Mutating a nanobody against a bacterial DUF5615 domain-containing protein

The target is a bacterial DUF5615 domain-containing protein, or possibly one domain of it: MKIYADENIERSIVEGLRRRRIEVISARELGYHGKSDEFHIKKASELKAVILTHDVDFIKMAQEAKANHCGIIFSHPKNVTIGQCIRDVELIVSILTDEDMQNHIEFL

The starting nanobody, numbered sequentially along the chain, was: QVQLVESGGGLVQAGGSLRLSCAASGSLTNVNSKGWYRQAPGKERELVAAILRGGTTLYADSVKGRFTISRDNAKNTVYLQMNSLKPEDTAVYYCNFKELDPNDNYDGGTDYWGKGTPVTVSS

Backbone model:
């Protein structure tokens, strides 16, 4: 399972996931600053990656269902710490398949 | 020192049910998640079910709809209700508690493991 971290995901989360041998594609590192949520959903789908985001607008867009997606993991930054996010994503990656995540949203 | 104590394993006929329990001895203050793993002979240990701090439950495809994870935070206990058991479920089952280190948000913390409880499902 590949993770597509949107530009709002903390560098520490990206680094922590990579230390746990999880493949993470960072929108910030690719220079996708200022791109729309639609751009990120399309890019993640092309990469066959699950979106990791703090932004509730991804959830709203996915629920309105204009396009299929490879999965979304939502982490509310006020309710989930960096360490909790890293550990919870590790568990998700270890137990859920790419097929399990198709058009699915996991809330942390 | 914290120890995890598993119970509820044993021999059961296919189609039967078992309820596993795992209680922590000692004080745990920052548990992020609790889970059940299993290891069949000749196979690698696999995660079967987990419950996250926020209450979200996760299940392997092979057990979805048959197994239910639950917890009792006041008793520092995690449960696995196993229904419609199959011979393929035969394994040693281990509970796991993941404690976060409050001073290290990335890689810190301690994994606690039970000694394992054998489950045998006969045809």

Nothing here was measured in the lab: all structures and effects on binding are computed predictions.

Round 1 paired N105M with D107Y in CDR3. The nanobody's Asn105 had made a backbone hydrogen bond with target Gly83, and its Asp107 had formed salt bridges with target Arg19 and Arg20. The variant was predicted to bind worse and could not be placed reliably on the target. Losing the negative charge beside those arginines was a plausible cause, though the mutations were not tested separately.

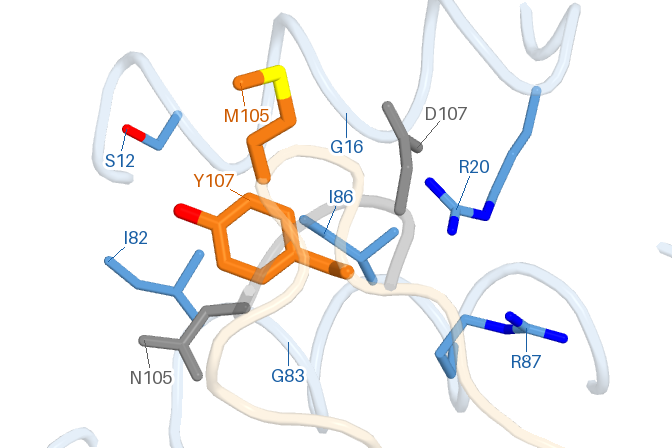
N105M and D107Y near target Arg20, Gly83 and Arg87, with old side chains in gray, new ones in orange and target residues in blue. In every panel, a dashed line is a polar contact in that particular model; the text follows the consensus of the predictions, so the two can differ.

Round 2 tried S33N in CDR1, where the serine only grazed target Leu91. This was predicted to impair binding severely, and no dependable pose emerged. Such a light contact explained little, but there may have been no room for a larger side chain.

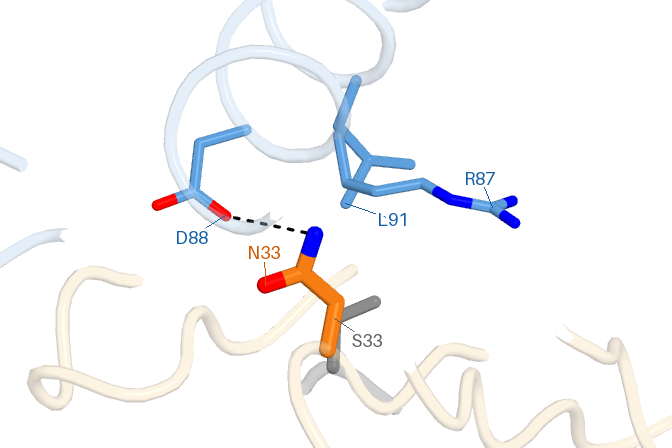
S33N beside target Arg87, Asp88 and Leu91.

In round 3, E99Y replaced a CDR3 glutamate that just brushed target Arg87. The mutation was predicted to destabilize the complex, leaving its arrangement uncertain. Perhaps the acid had helped offset the arginine's charge or shape the loop.

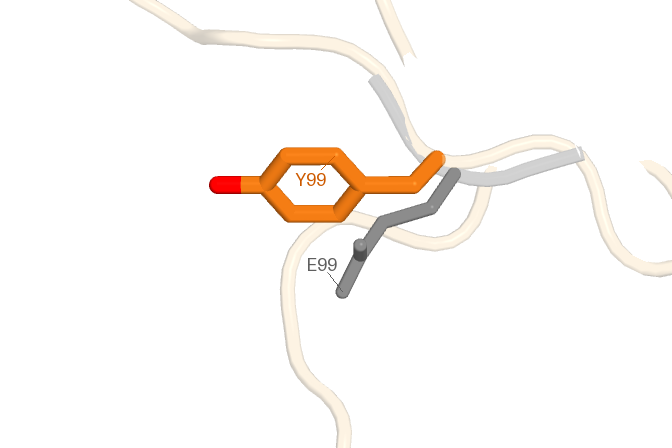
E99Y, with no target residue close enough to be drawn.

Round 4 was Y106H. This CDR3 tyrosine had hydrogen-bonded to target Ser12 and rested against Ser12, Ile82 and Ile86. Predicted binding was essentially unchanged, so the template stayed as it was. Histidine kept only the Ile82 contact, suggesting that the others contributed little in this pose.

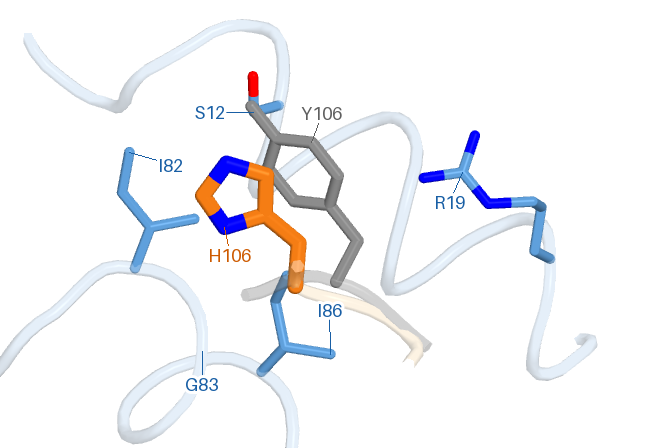
Y106H near target Ser12, Ile82 and Ile86.

Round 5 revisited the nanobody's Ser33, at the edge of target Leu91, with S33I. The variant was predicted to bind far worse and had no trustworthy pose. Since both polar asparagine and hydrophobic isoleucine had fared badly, size looked a likelier problem than polarity.

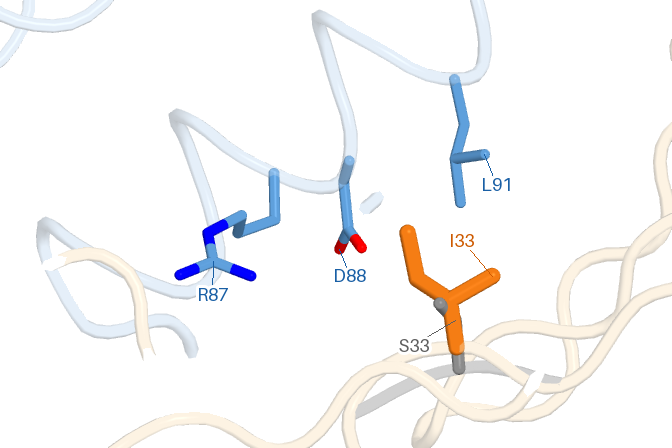
S33I, overlaid on the template's pose, beside target Arg87, Asp88 and Leu91.

Round 6 made T56Y in CDR2, where threonine hydrogen-bonded to the backbone of target Phe107. It was predicted to destabilize the complex greatly, and the binding geometry became unclear. Tyrosine also has a hydroxyl, but at the far end of a ring, probably too distant to make the same bond.

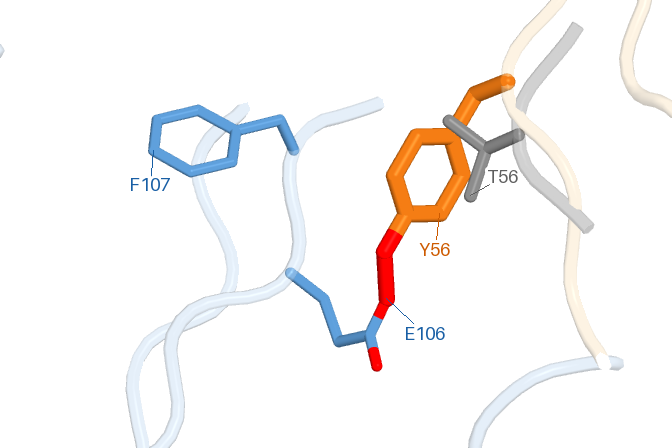
T56Y next to target Glu106 and Phe107.

The mutation in round 7 was V31I, at a CDR1 position with no lasting target contact. Predicted binding stayed about level, and the mutation was not kept. Isoleucine made no steady contact either, and the loss of the nanobody's Tyr106 contact with target Ile86 apparently cost little.

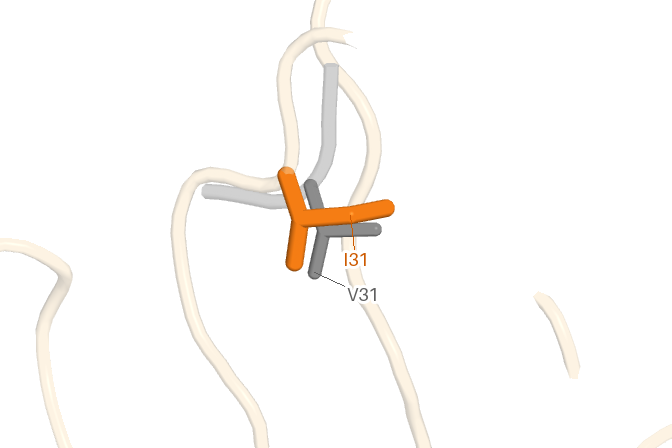
V31I, with no target residue in drawing range.

Round 8 combined N32L in CDR1 with G109H in CDR3. Asn32 had lain against target Gln84 and hydrogen-bonded to Asp88, while Gly109 skimmed target Arg87. Together they were predicted to impair binding heavily, with no reliable placement. Leucine's side chain cannot hydrogen-bond, and histidine may have crowded the arginine, so either could have been responsible.

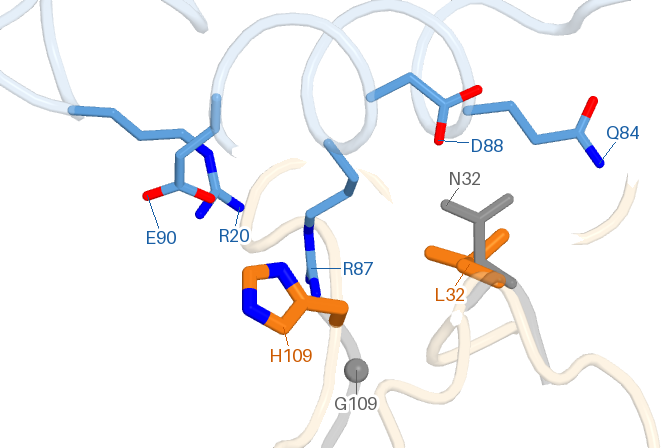
N32L and G109H, overlaid on the template's pose, near target Gln84, Arg87 and Asp88.

Round 9 tested N105D, at the residue whose backbone bonded to target Gly83. It was predicted to leave binding much the same and was not adopted. Aspartate preserved that bond and added one to target Thr81, while the nanobody's Asp107 stopped resting against target Arg19. The gain and loss may have cancelled.

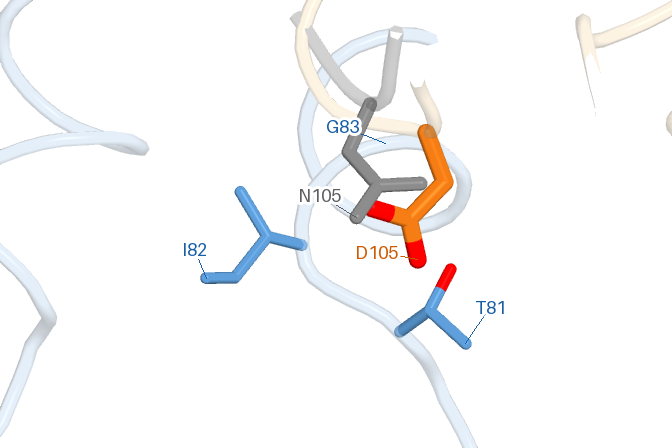
N105D beside target Thr81, Ile82 and Gly83.

Round 10 brought L100F and Y106F together in CDR3. Leu100 had leaned on target Gln84, and Tyr106 on target Ser12, Ile82 and Ile86. The variant was predicted to bind much worse, and its pose was unresolved. Histidine had already shown that the Ser12 hydrogen bond was dispensable, casting some suspicion on the added bulk at position 100.

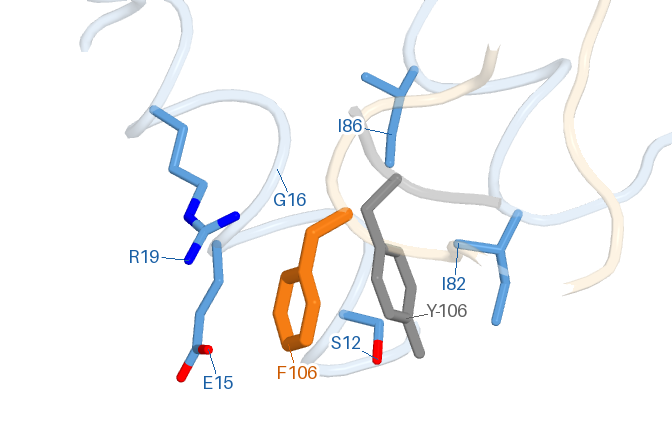
Y106F near target Ser12, Ile82 and Ile86.

In round 11, L52Y changed a CDR2 leucine lying against target Asp88, and Y106K changed the tyrosine by target Ser12, Ile82 and Ile86. The pair was predicted to impair binding and gave no dependable structure. The new ring may have been too large, or the lysine repelled by nearby target arginines.

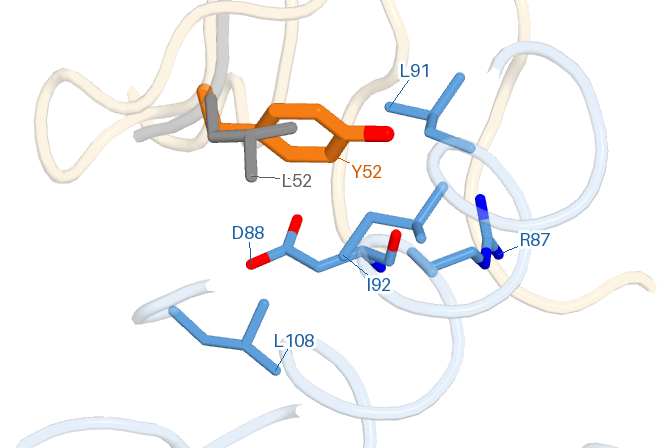
L52Y, overlaid on the template's pose, near target Asp88, Leu91 and Ile92.

Round 12 joined L58I to Y106F, again removing the hydroxyl that bonded to target Ser12. Leu58, in CDR2, had nestled against target Leu91, Ile92 and Ile95. This combination was predicted to destabilize the complex severely, with no convincing pose. Isoleucine branches closer to the backbone and might have fitted that hydrophobic patch poorly, but Y106F could not be cleared, having never been tried alone.

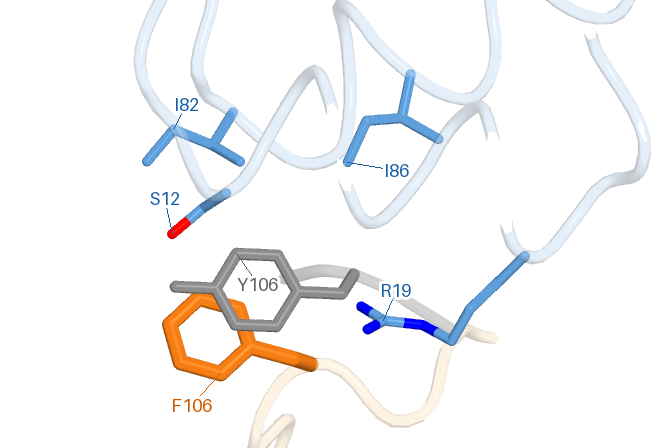
Y106F, overlaid on the template's pose, near target Ser12, Ile82 and Ile86.

Round 13 used S33P and Y106V, altering the serine near target Leu91 and the tyrosine against target Ser12, Ile82 and Ile86. The variant was predicted to bind far worse and could not be positioned with confidence. That fitted the earlier sensitivity of position 33, although losing the ring at 106 may also have mattered.

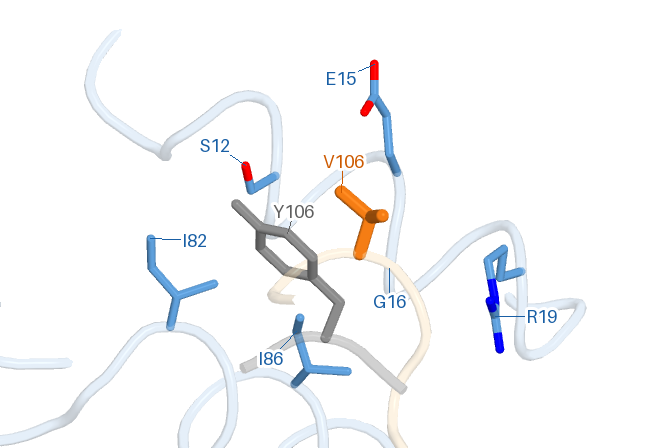
Y106V near target Ser12, Ile82 and Ile86.

Round 14 introduced K98F in CDR3, where lysine had rested against target Leu91. It was predicted to improve binding, and this variant became the template. Phenylalanine lay against target Arg87 instead, while the nanobody's Asp107 no longer pressed against target Arg19. An aromatic face suits arginine's flat, charged end, and the swap also removed a positive charge from its vicinity, so both effects probably helped.

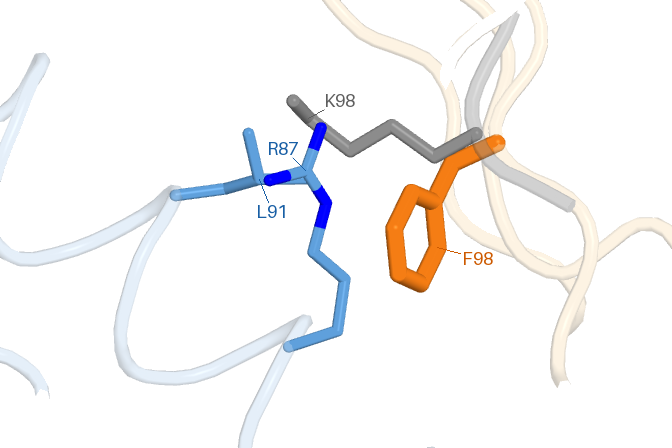
K98F beside target Arg87 and Leu91.

Round 15 added P102D and G109A, at CDR3 positions that had no steady target contact in the new template. The pair was predicted to stabilize the complex, and both were carried forward with K98F. Neither new residue touched the target consistently, but the interface shifted. The nanobody's Asn32 now met target Arg87, and its Ser33 and Asn96 hydrogen-bonded to that arginine. Its Asn105 lost the backbone bond to target Gly83, which Asp104 now made, and its Tyr106 left target Ser12 and Ile82 to sit among Arg20, Ile86, Arg87 and Glu90. Proline and glycine strongly influence backbone shape, so replacing them probably let the loop resettle, though neither mutation could be credited alone.

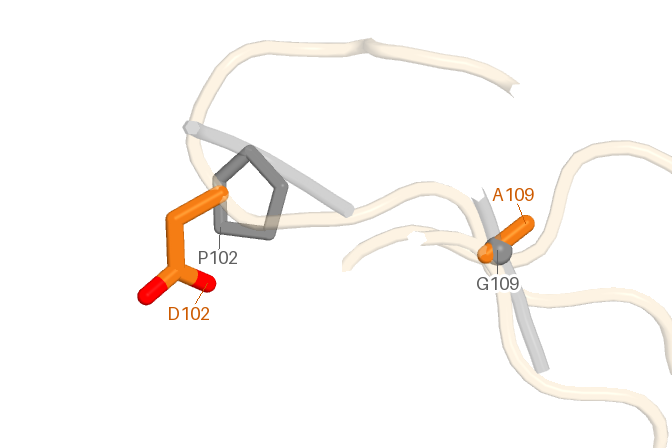
P102D and G109A, with no target residue near enough to be drawn.

Round 16 tried Y59V with L100T. Tyr59, in CDR2, had only grazed target Ile95 and Leu96, whereas Leu100 sat against target Gly83 and Gln84. The result was predicted to bind worse than the template. Valine kept the light contacts, but threonine made no steady ones. The nanobody's Asn32 lost its contacts with target Arg87 and Asp88, and its Tyr106 stopped lying against target Glu90. A new salt bridge from the nanobody's Asp111 to Arg87 did not compensate. Shortening position 100 seemed the likelier cause, without being isolated.

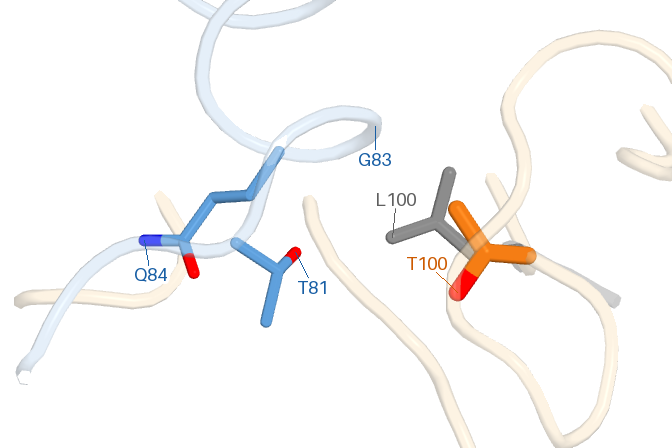
L100T near target Thr81, Gly83 and Gln84.

Round 17 combined D104L and Y106D. Asp104 had touched target Thr81 and bonded to the Gly83 backbone, while Tyr106 contacted target Arg20, Ile86 and Arg87 and hydrogen-bonded to Glu90. The mutations were predicted to impair binding drastically, leaving no credible pose. Aspartate at 106 would give up the ring's broad contact and put a negative charge near Glu90, and leucine at 104 may have disturbed the loop too.

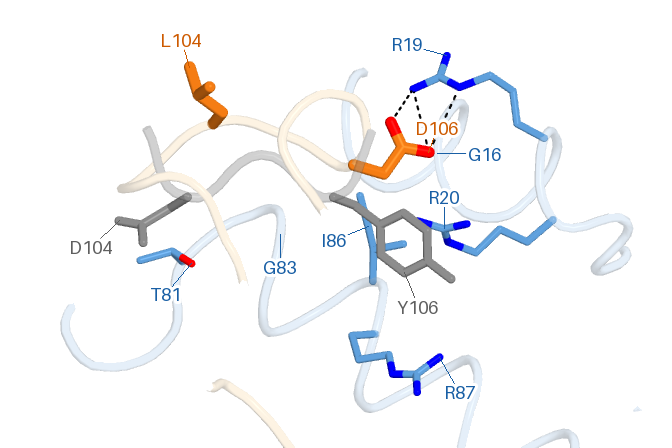
D104L and Y106D near target Arg20, Thr81, Gly83 and Arg87.

Round 18 made F98L, replacing the ring that lay against target Arg87. This was predicted to destabilize the complex sharply, and the pose became uncertain. Leucine is also uncharged and hydrophobic, so the aromatic face itself appeared to matter.

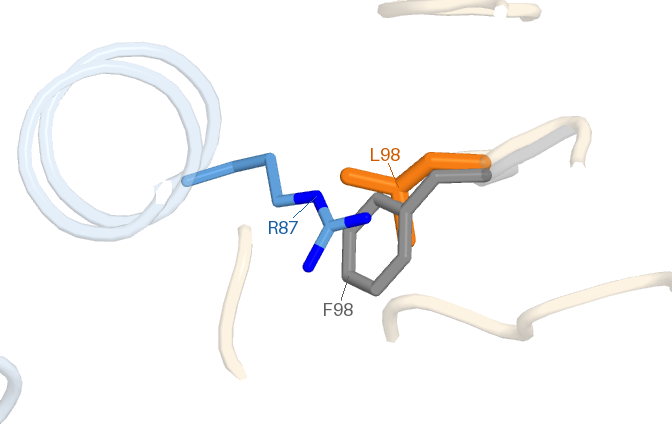
F98L, overlaid on the template's pose, beside target Arg87.

In round 19, F98K exchanged that same Arg87 partner for the original lysine, with Asp102 and Ala109 still in place. The variant was predicted to bind far worse and had no reliable pose. Lysine had been compatible with the starting interface, so the rearranged loop may have depended more on phenylalanine.

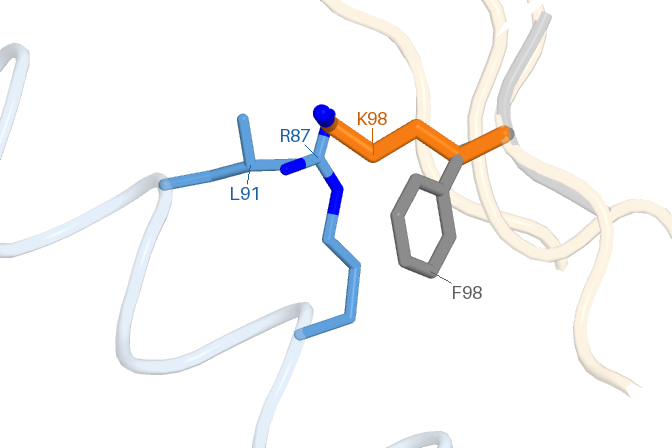
F98K, overlaid on the template's pose, beside target Arg87 and Leu91.

The best design was the template from round 15, carrying K98F, P102D and G109A. It had a confidently modelled interface and was predicted to bind far better than the start.

Its sequence was: QVQLVESGGGLVQAGGSLRLSCAASGSLTNVNSKGWYRQAPGKERELVAAILRGGTTLYADSVKGRFTISRDNAKNTVYLQMNSLKPEDTAVYYCNFFELDDNDNYDGATDYWGKGTPVTVSS

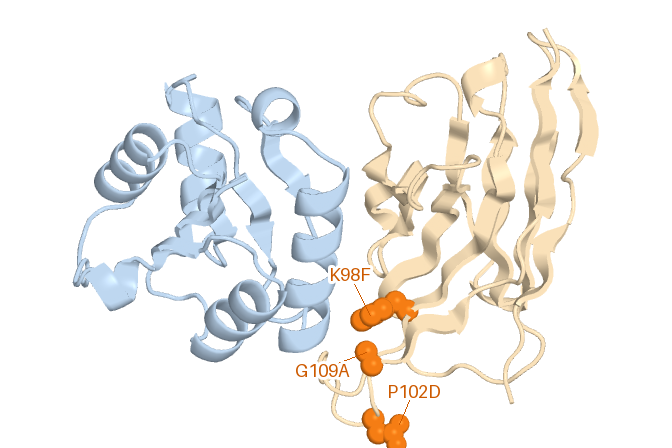
The final complex, with the target in pale blue, the nanobody in pale orange and the mutated side chains as orange spheres.

For this target, the predictions favored surrounding the helical residue Arg87 with an aromatic ring at nanobody position 98 and hydrogen-bonding partners at Ser33 and Asn96. Asp102 and Ala109 were favored as a pair, apparently through loop shape. The nanobody's Asn32 bonded to target Asp88, Tyr106 reached target Glu90, Asp107 paired with target Arg19 and Arg20, and Leu100 covered target Gly83 and Gln84, although the individual worth of these contacts was not established.

Further along the target, the patch of Leu91, Ile92 and Ile95 was met by hydrophobic side chains, chiefly the nanobody's Leu58, with framework Leu47 and Ala60 at Ile95. A short hydroxyl side chain at nanobody position 56 suited the backbone of target Phe107. Target Asp100 paired with the nanobody's Lys64 but also lay near its like-charged Asp61, and neither position was tested.

The predictions argued most clearly against enlarging the nanobody's Ser33, putting tyrosine at 56 or 99, and trading the ring at 98 for leucine or lysine. They also cautioned against treating lightly touching positions as free to change, since several of those had large modelled effects.